User: The target is a DUF3310 domain-containing protein from Pseudomonadota.

Target sequence: MFRIGKQHEEPSSELARTPEYYTRGGVEVWDFIRDQELNYHLGCAIKYICRAGHKPDNTAAKDLAKAIHYLENELQHHLQQASERVQESLRLEKQYREHSDAS

Starting binder sequence: GFRVLEFPDHYFVFGPGENINKKGELVYGELDAKVKKIDDKWYLTEMELEVYLGNSAKPIDYYKIEVDKEFDTLEELKEFMKEFRQKMLAQ

The two are predicted to dock like this:
């Protein structure tokens, strides 16, 4: 059995405001993420980097681990894409050589 | 999948996942939990879920979930969290 409390549906000015740990500088972190057009994974990595050590009652280690996890996920996506391009290129070269040798 | 960090008095289990909601939209969910291991049993009492719509890194929903469950293995606990996350994201 479990109970679920939704936090984002309450209309309060405090819940609508960007958390303090994202507004410490001259640029709000979510504004920066949007301006640089960072996707979900890269954006989450950036926000947890910015939050690390600045959220009350939260260890920097947890936020660093989250940021690392998002970066690793994004990296693996790019490595998989690169691997697929190399395998496709090798397959196409093999097809070309086999066609040319059949002459 | 879920990563696990060990602290002196608990474990921190966390990870994002994705699903398609009832409106056909791609959603992401980051689910985390403070977990305790006592006498070779794993105890889950609370989870937090942030839901994200599309390609945005700003959550649209936040849930605090009170749970009272024990598991024989960490893998069973992770599977419960995975199933819970998928059900929540499919709404």
């Amino acid at each position: 059995m479990f109970r679920i409390g939704k936090q984002h549906e309450e209309p309060s000015s405090e819940l609508a405001r960007t958390p303090e740990y994202y507004t410490r500088g001259g640029v709000e972190v979510w504004d920066f993420i949007r301006d640089q057009e960072l996707n979900y994974h890269l954006g989450c990595a950036i926000k947890y980097i910015c939050r690390a050590g600045h959220k009350p009652d939260n260890t920097a280690a947890k936020d660093l681990a989250k940021a690392i996890h998002y970066l690793e996920n994004e990296l693996q996506h790019h490595l998989q894409q690169a691997s697929e391009r190399v395998q496709e290129s090798l397959r196409l070269e093999k097809q070309y050589r086999e066609h040319s040798d059949a002459s | 999948g879920f990563r696990v960090l060990e602290f002196p008095d608990h474990y921190f289990v966390f990870g994002p996942g994705e699903n398609i909601n009832k409106k056909g939209e791609l959603v992401y969910g980051e689910l985390d939990a403070k977990v305790k291991k006592i006498d070779d049993k794993w105890y889950l009492t609370e989870m937090e879920l942030e839901v994200y719509l599309g390609n945005s890194a700003k959550p649209i929903d936040y849930y605090k979930i009170e749970v009272d469950k024990e598991f024989d293995t960490l893998e069973e606990l992770k599977e419960f969290m995975k199933e819970f996350r998928q059900k929540m994201l499919a709404q």

Expert: All structures and binding effects here are model predictions, so experiments might show something different.

User: What does Y63A/V67T do to the binder?

Expert: It is predicted to be deleterious relative to the start. In binder strand 6, Y63 rests against target I4 and K6, and V67 against target F2. Neither replacement keeps a steady contact, so lost nonpolar packing is a likely cause.

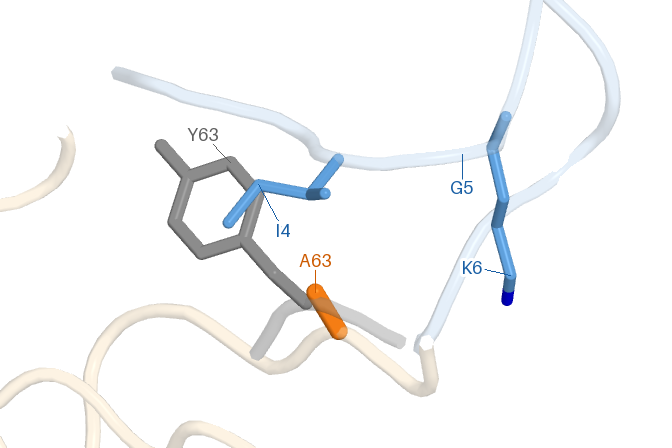
Y63A is shown near target I4, G5 and K6, with the old side chain gray, the new one orange and target residues blue. Only one of the repeated predictions is pictured each time, with dashes for its possible hydrogen bonds; the text follows the consensus of the predictions, so the two can differ.

User: How about Y52F/E66F?

Expert: This pair is also predicted to be deleterious. In strand 5, F52 still touches target Y40 and C44 but lacks the hydroxyl that bonded to target K47. In strand 6, position 66 trades a backbone hydrogen bond with target R3 for contact with Q7. Either replacement could be responsible.

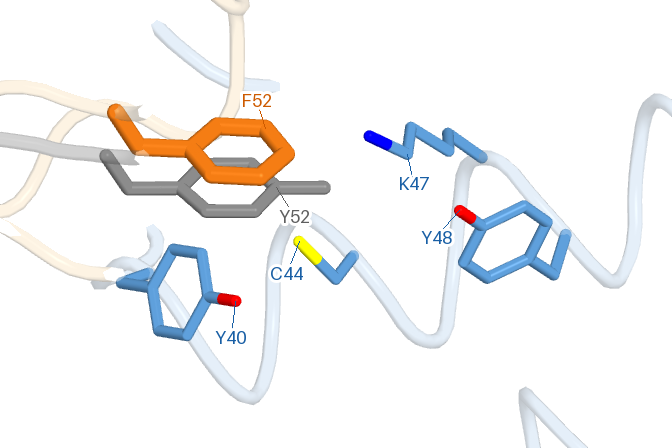
Y52F is shown with target Y40, C44, K47 and Y48.

User: And E50D/A57I?

Expert: The predicted effect is deleterious. E50 in strand 5 forms a salt bridge with target K47 and a hydrogen bond with Y48, which the shorter aspartate apparently cannot reach. Binder loop residue I57 touches more of the target, including I33, but the backbone hydrogen bonds from this position to target W30 and K47 disappear.

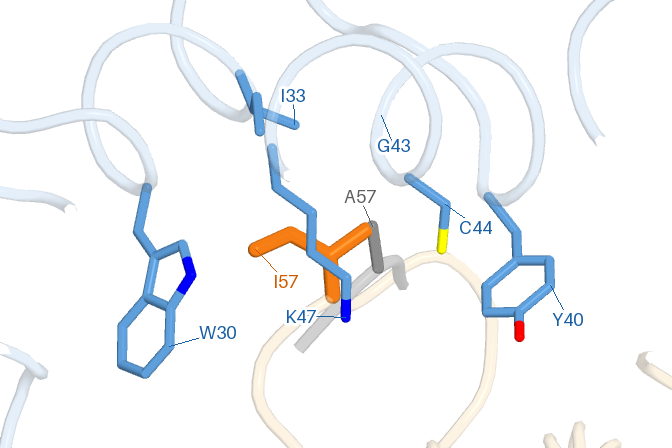
A57I is shown among target W30, I33, G43, C44 and K47.

User: What happens with Y63R/D68N?

Expert: It is predicted to be deleterious. R63 gives up the tyrosine's contacts with target I4 and K6, while loop position 68 loses only a glancing touch with target M1. Together with the Y63A variant, this suggests that the ring matters, though neither isolates it.

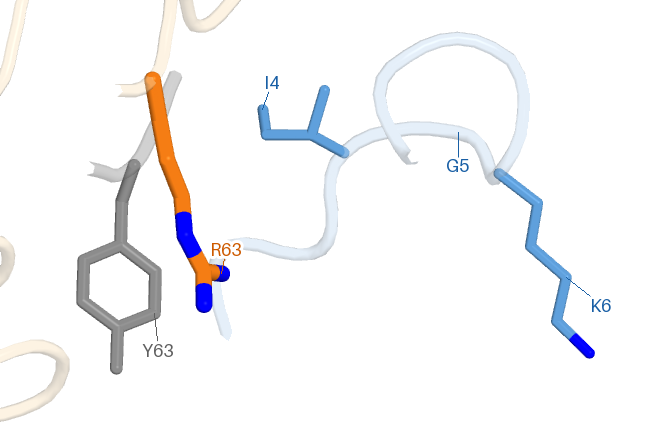
Y63R is shown beside target I4, G5 and K6.

User: What about A57K/D61E?

Expert: This variant is predicted to be strongly deleterious, and no reliable bound arrangement emerges. Binder A57 normally lies against G43 and C44 of a target helix, while D61 in strand 6 pairs with target K6. A long, charged lysine may fit poorly against that helix, but this is only an inference.

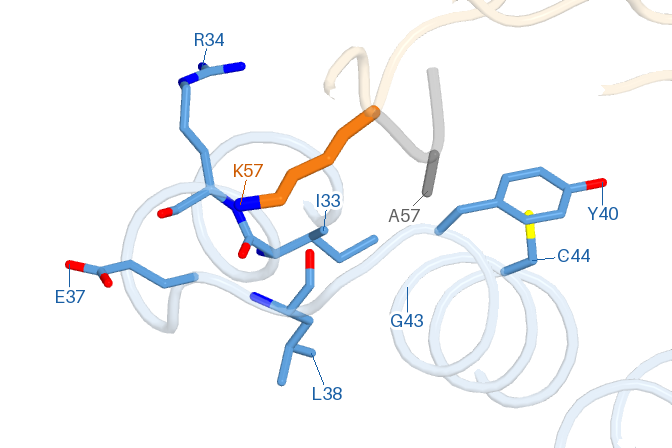
A57K is overlaid on the earlier design's pose, near target I33, Y40, G43 and C44.

User: How does D32W/D61R fare?

Expert: A strongly deleterious effect is predicted, so the start remains the running best. The replacements remove the acids that pair with target K66 (D32, in strand 3) and target K6 (D61). Added bulk and a positive charge facing lysine could both hurt, but the complex is too uncertain to show new contacts.

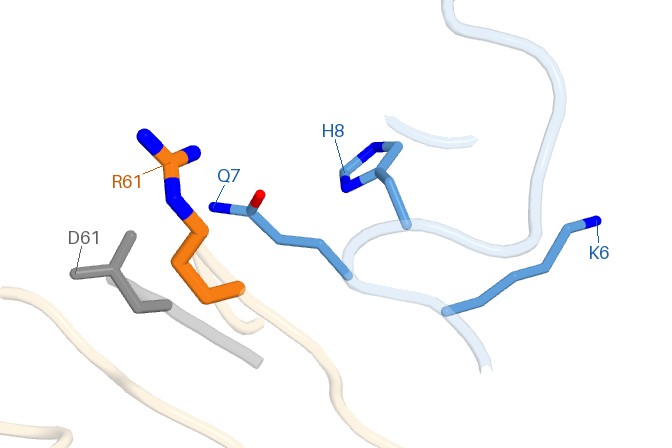
D61R is shown with target K6, Q7 and H8.

User: What does F14Y/Y52H do?

Expert: It is predicted to be beneficial and becomes the running best, so both replacements carry forward. Y14 in strand 2 keeps the ring's contacts with target A65, K66 and H69. H52 retains target Y40 but lets go of C44 and K47. Elsewhere, binder H10 gains a hydrogen bond to target K62, and binder L5 shifts from target A65 to A61. These contacts do not clearly explain the gain.

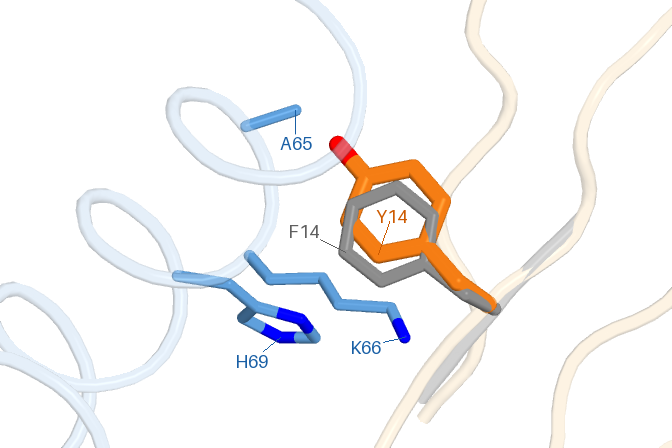
F14Y is shown against target A65, K66 and H69.

User: And F7Y/I65Q?

Expert: Against the new running best, it is predicted to be deleterious. In strand 1, Y7 exchanges packing with target A61 and K62 for a hydrogen bond to T59. In strand 6, Q65 leaves target I4 and only grazes target R3. The bond from binder H10 to target K62 also goes.

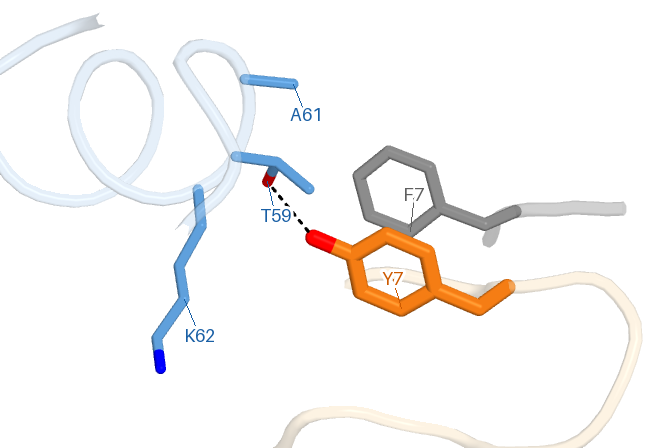
F7Y is shown near target T59, A61 and K62.

User: How about F12W/I65M?

Expert: The pair is predicted to be strongly deleterious, with no dependable placement of the binder. F12 in strand 2 had lain against target K62 and K66, and I65 against target I4. Tryptophan may be too large beside those lysines, though its effect cannot be separated from the methionine's.

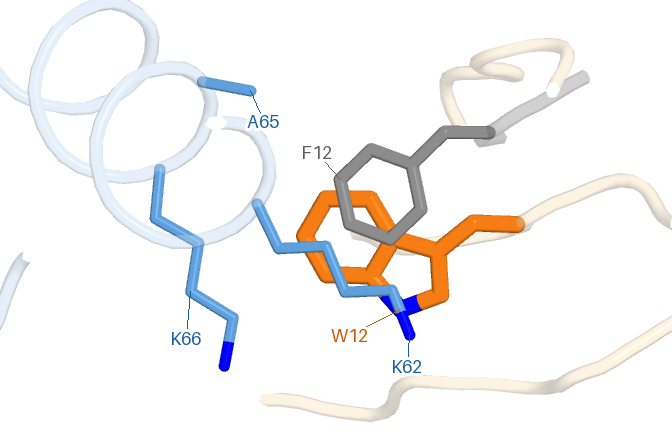
F12W is shown with target K62, A65 and K66.

User: What happens with P16F/Y62E?

Expert: The predicted effect is beneficial, and both replacements join the running best. In strand 2, P16 touched only target Y70, whereas F16 also reaches H41, H69 and N73. In strand 6, E62 forms a backbone hydrogen bond with target Q7, which the tyrosine merely brushed. Broader ring contact and better backbone pairing could each contribute.

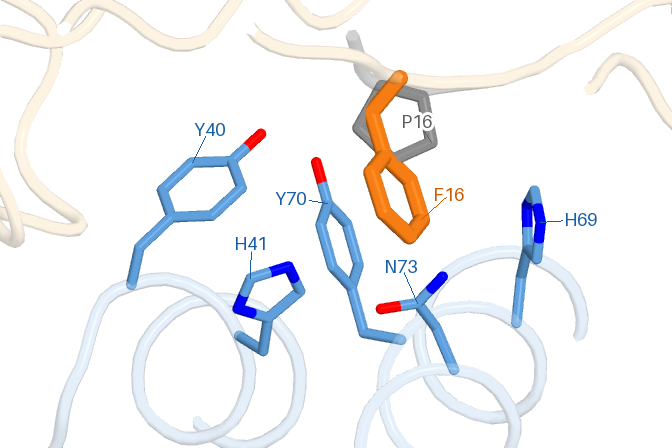
P16F is shown among target Y40, H41, H69, Y70 and N73.

User: What about D61L/E62K?

Expert: It is predicted to be neutral and is not kept. L61 loses the salt bridge to target K6 but meets P11. Binder K62 moves its backbone bond from target Q7 to E9 and touches L15. This stretch of the target seems able to offer alternative contacts.

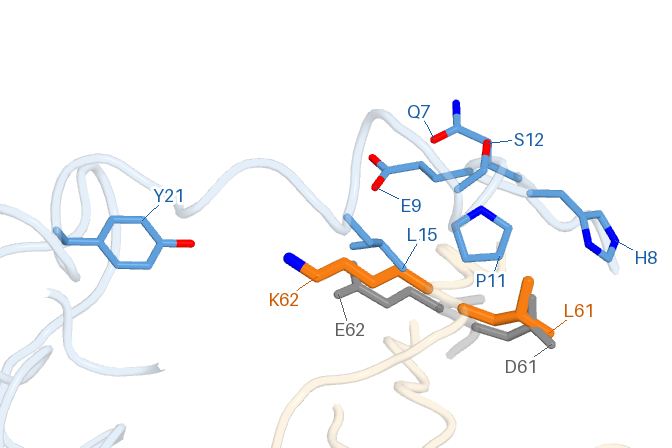
D61L/E62K is shown with target Q7, E9, P11 and L15.

User: How does E30D/A57V fare?

Expert: A neutral result is predicted, leaving the running best unchanged. In strand 3, D30 loses some packing but preserves the hydrogen bonds to target Y48 and Y70 and the salt bridge to K66. V57 adds contact with target W30 and I33, while binder N55 loses its backbone pairing with target Y40. Gains and losses may cancel.

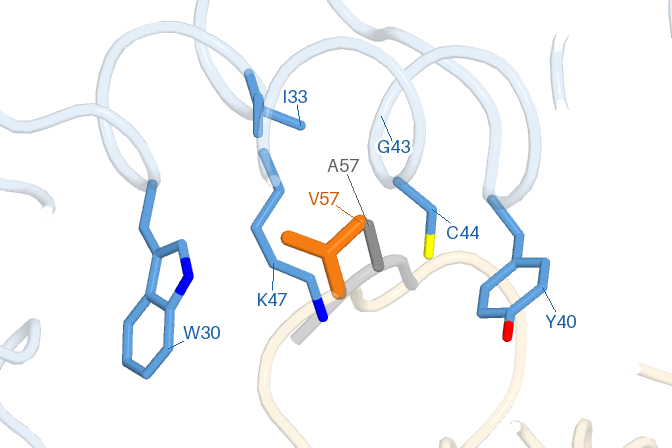
A57V is shown among target W30, I33, G43, C44 and K47.

User: And F16H/E30D?

Expert: This too is predicted to be neutral and is not carried forward. H16 covers much the same patch as phenylalanine and forms hydrogen bonds with target H41 and H69, while D30 again keeps the glutamate's polar partners. Either ring appears to suit position 16.

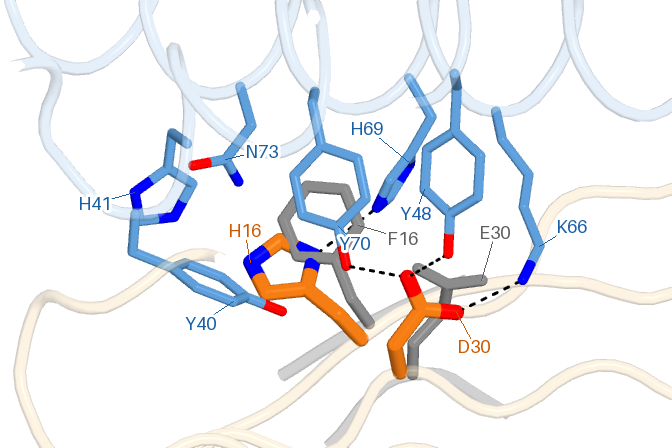
F16H/E30D is shown with target H41, Y48, K66, H69 and Y70.

User: What does F7S/K58M do?

Expert: It is predicted to be neutral, so the running best stands. S7 loses touch with target A61 and K62, although binder L5 picks up the latter. Loop residue M58 leans on target W30 as lysine did. The ring at position 7 looks dispensable, so its lost packing alone hardly explains F7Y/I65Q.

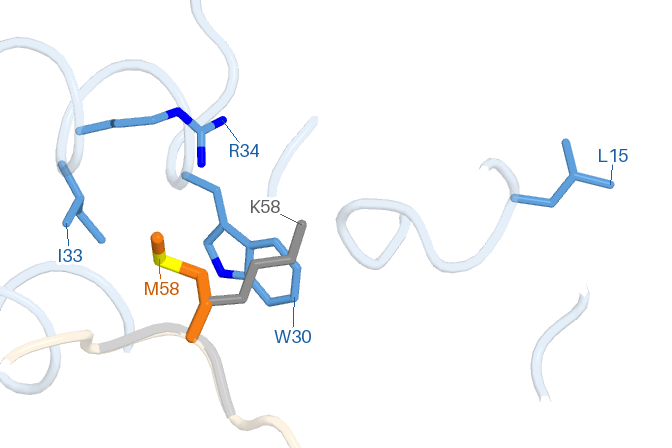
K58M is shown near target L15, W30, I33 and R34.

User: How about F7E/H10R?

Expert: The predicted effect is neutral, and neither replacement is kept. E7 gives up target A61 but forms a salt bridge with target K62. In strand 2, R10 replaces a hydrogen bond to that lysine with a nearby positive charge, so attraction and repulsion may offset each other.

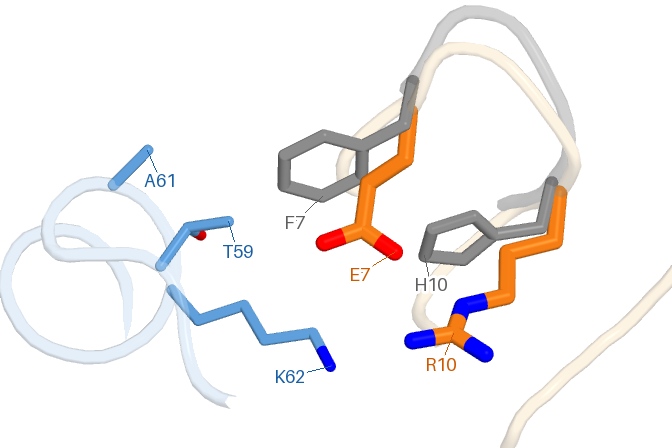
F7E/H10R is shown beside target T59, A61 and K62.

User: What happens with I65R/E66R?

Expert: The variant is predicted to be neutral and is set aside. R65 leaves target I4 and just skims E9, while R66 loses both the backbone bond and the salt bridge to target R3. The contacts do not explain this tolerance, which cautions against blaming earlier setbacks on these positions alone.

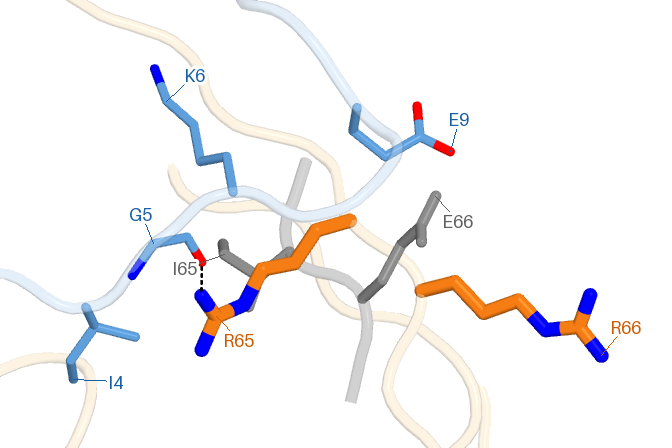
I65R/E66R is shown near target I4, G5, K6 and E9, with the old binder overlaid on the new pose.

User: What about Y28F/E62Y?

Expert: A neutral effect is predicted, and the running best stays. F28 in strand 3 still meets target Y40 and H41 without the hydroxyl. The restored Y62 keeps the backbone bond to target Q7. This hints that P16F drove the earlier gain, although Y28F clouds the comparison.

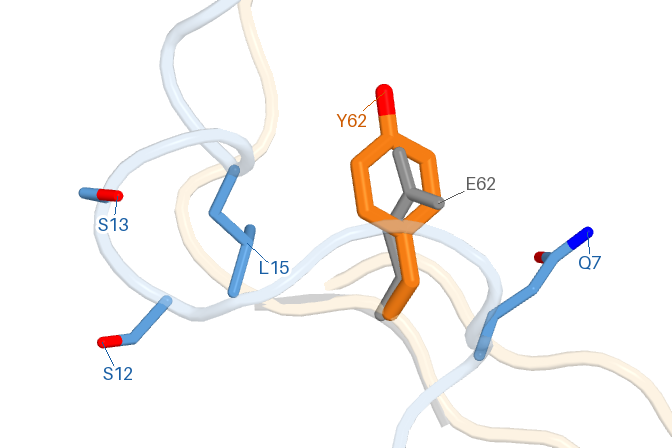
E62Y is shown with target Q7, S12, S13 and L15.

User: And E30R/E50W?

Expert: It is predicted to be strongly deleterious, and the binder has no trustworthy position on the target. E30 had bonded to target Y48, Y70 and K66, and E50 to target K47. Reversing one charge and replacing the other with a bulky ring probably spoils the match to these lysines.

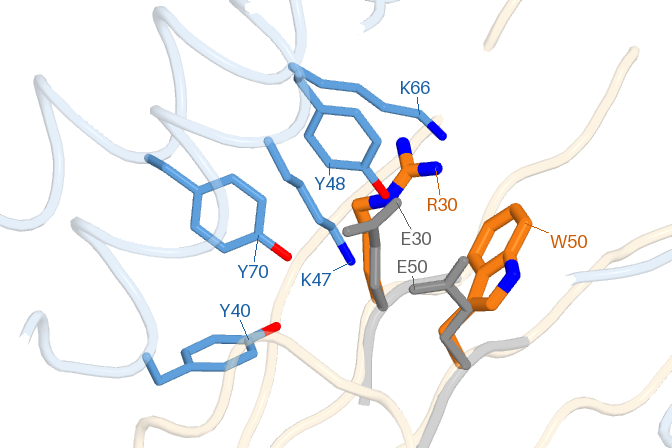
E30R/E50W is overlaid on the earlier design's pose, near target K47, Y48, K66 and Y70.

User: Which design is best overall?

Expert: The one carrying F14Y/P16F/Y52H/Y62E is predicted to be far better than the start, with a confidently modelled interface.

Final sequence: GFRVLEFPDHYFVYGFGENINKKGELVYGELDAKVKKIDDKWYLTEMELEVHLGNSAKPIDEYKIEVDKEFDTLEELKEFMKEFRQKMLAQ

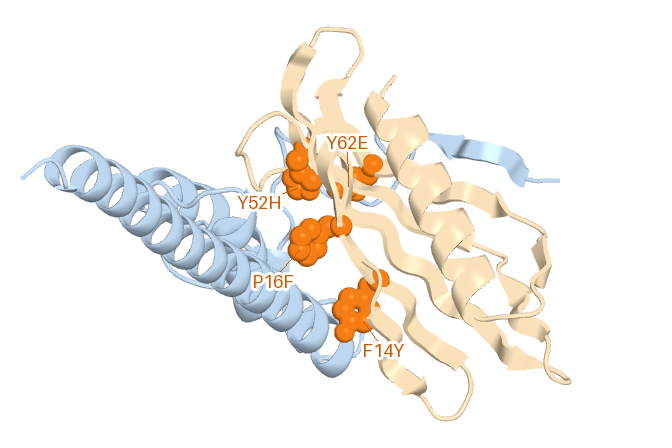
The whole final complex is shown with the target pale blue, the binder pale orange and side chains that differ from the start as orange spheres.

User: What does this target want from a binder?

Expert: The predictions favor rings against the target's helices: binder F12 and Y14 along the stretch from target K62 to H69, phenylalanine or histidine at 16, and rings at 28 and 52 beside target Y40. They also favor acids facing target K66 and K47, with either length at binder position 30, aspartate at 32 and glutamate at 50. Binder strand 6 pairs with the target's N-terminal strand, where Y63 seems worth keeping, and loop position 57 suits alanine or valine.

Binder positions 7, 58, 61, 62, 65 and 66 accept some quite different side chains. Because replacements came in pairs, individual blame is uncertain, but the predictions argue against tryptophan at 12, lysine at 57, losing the ring at 63, and bulky or positive residues in place of the acids at 30, 32 and 50.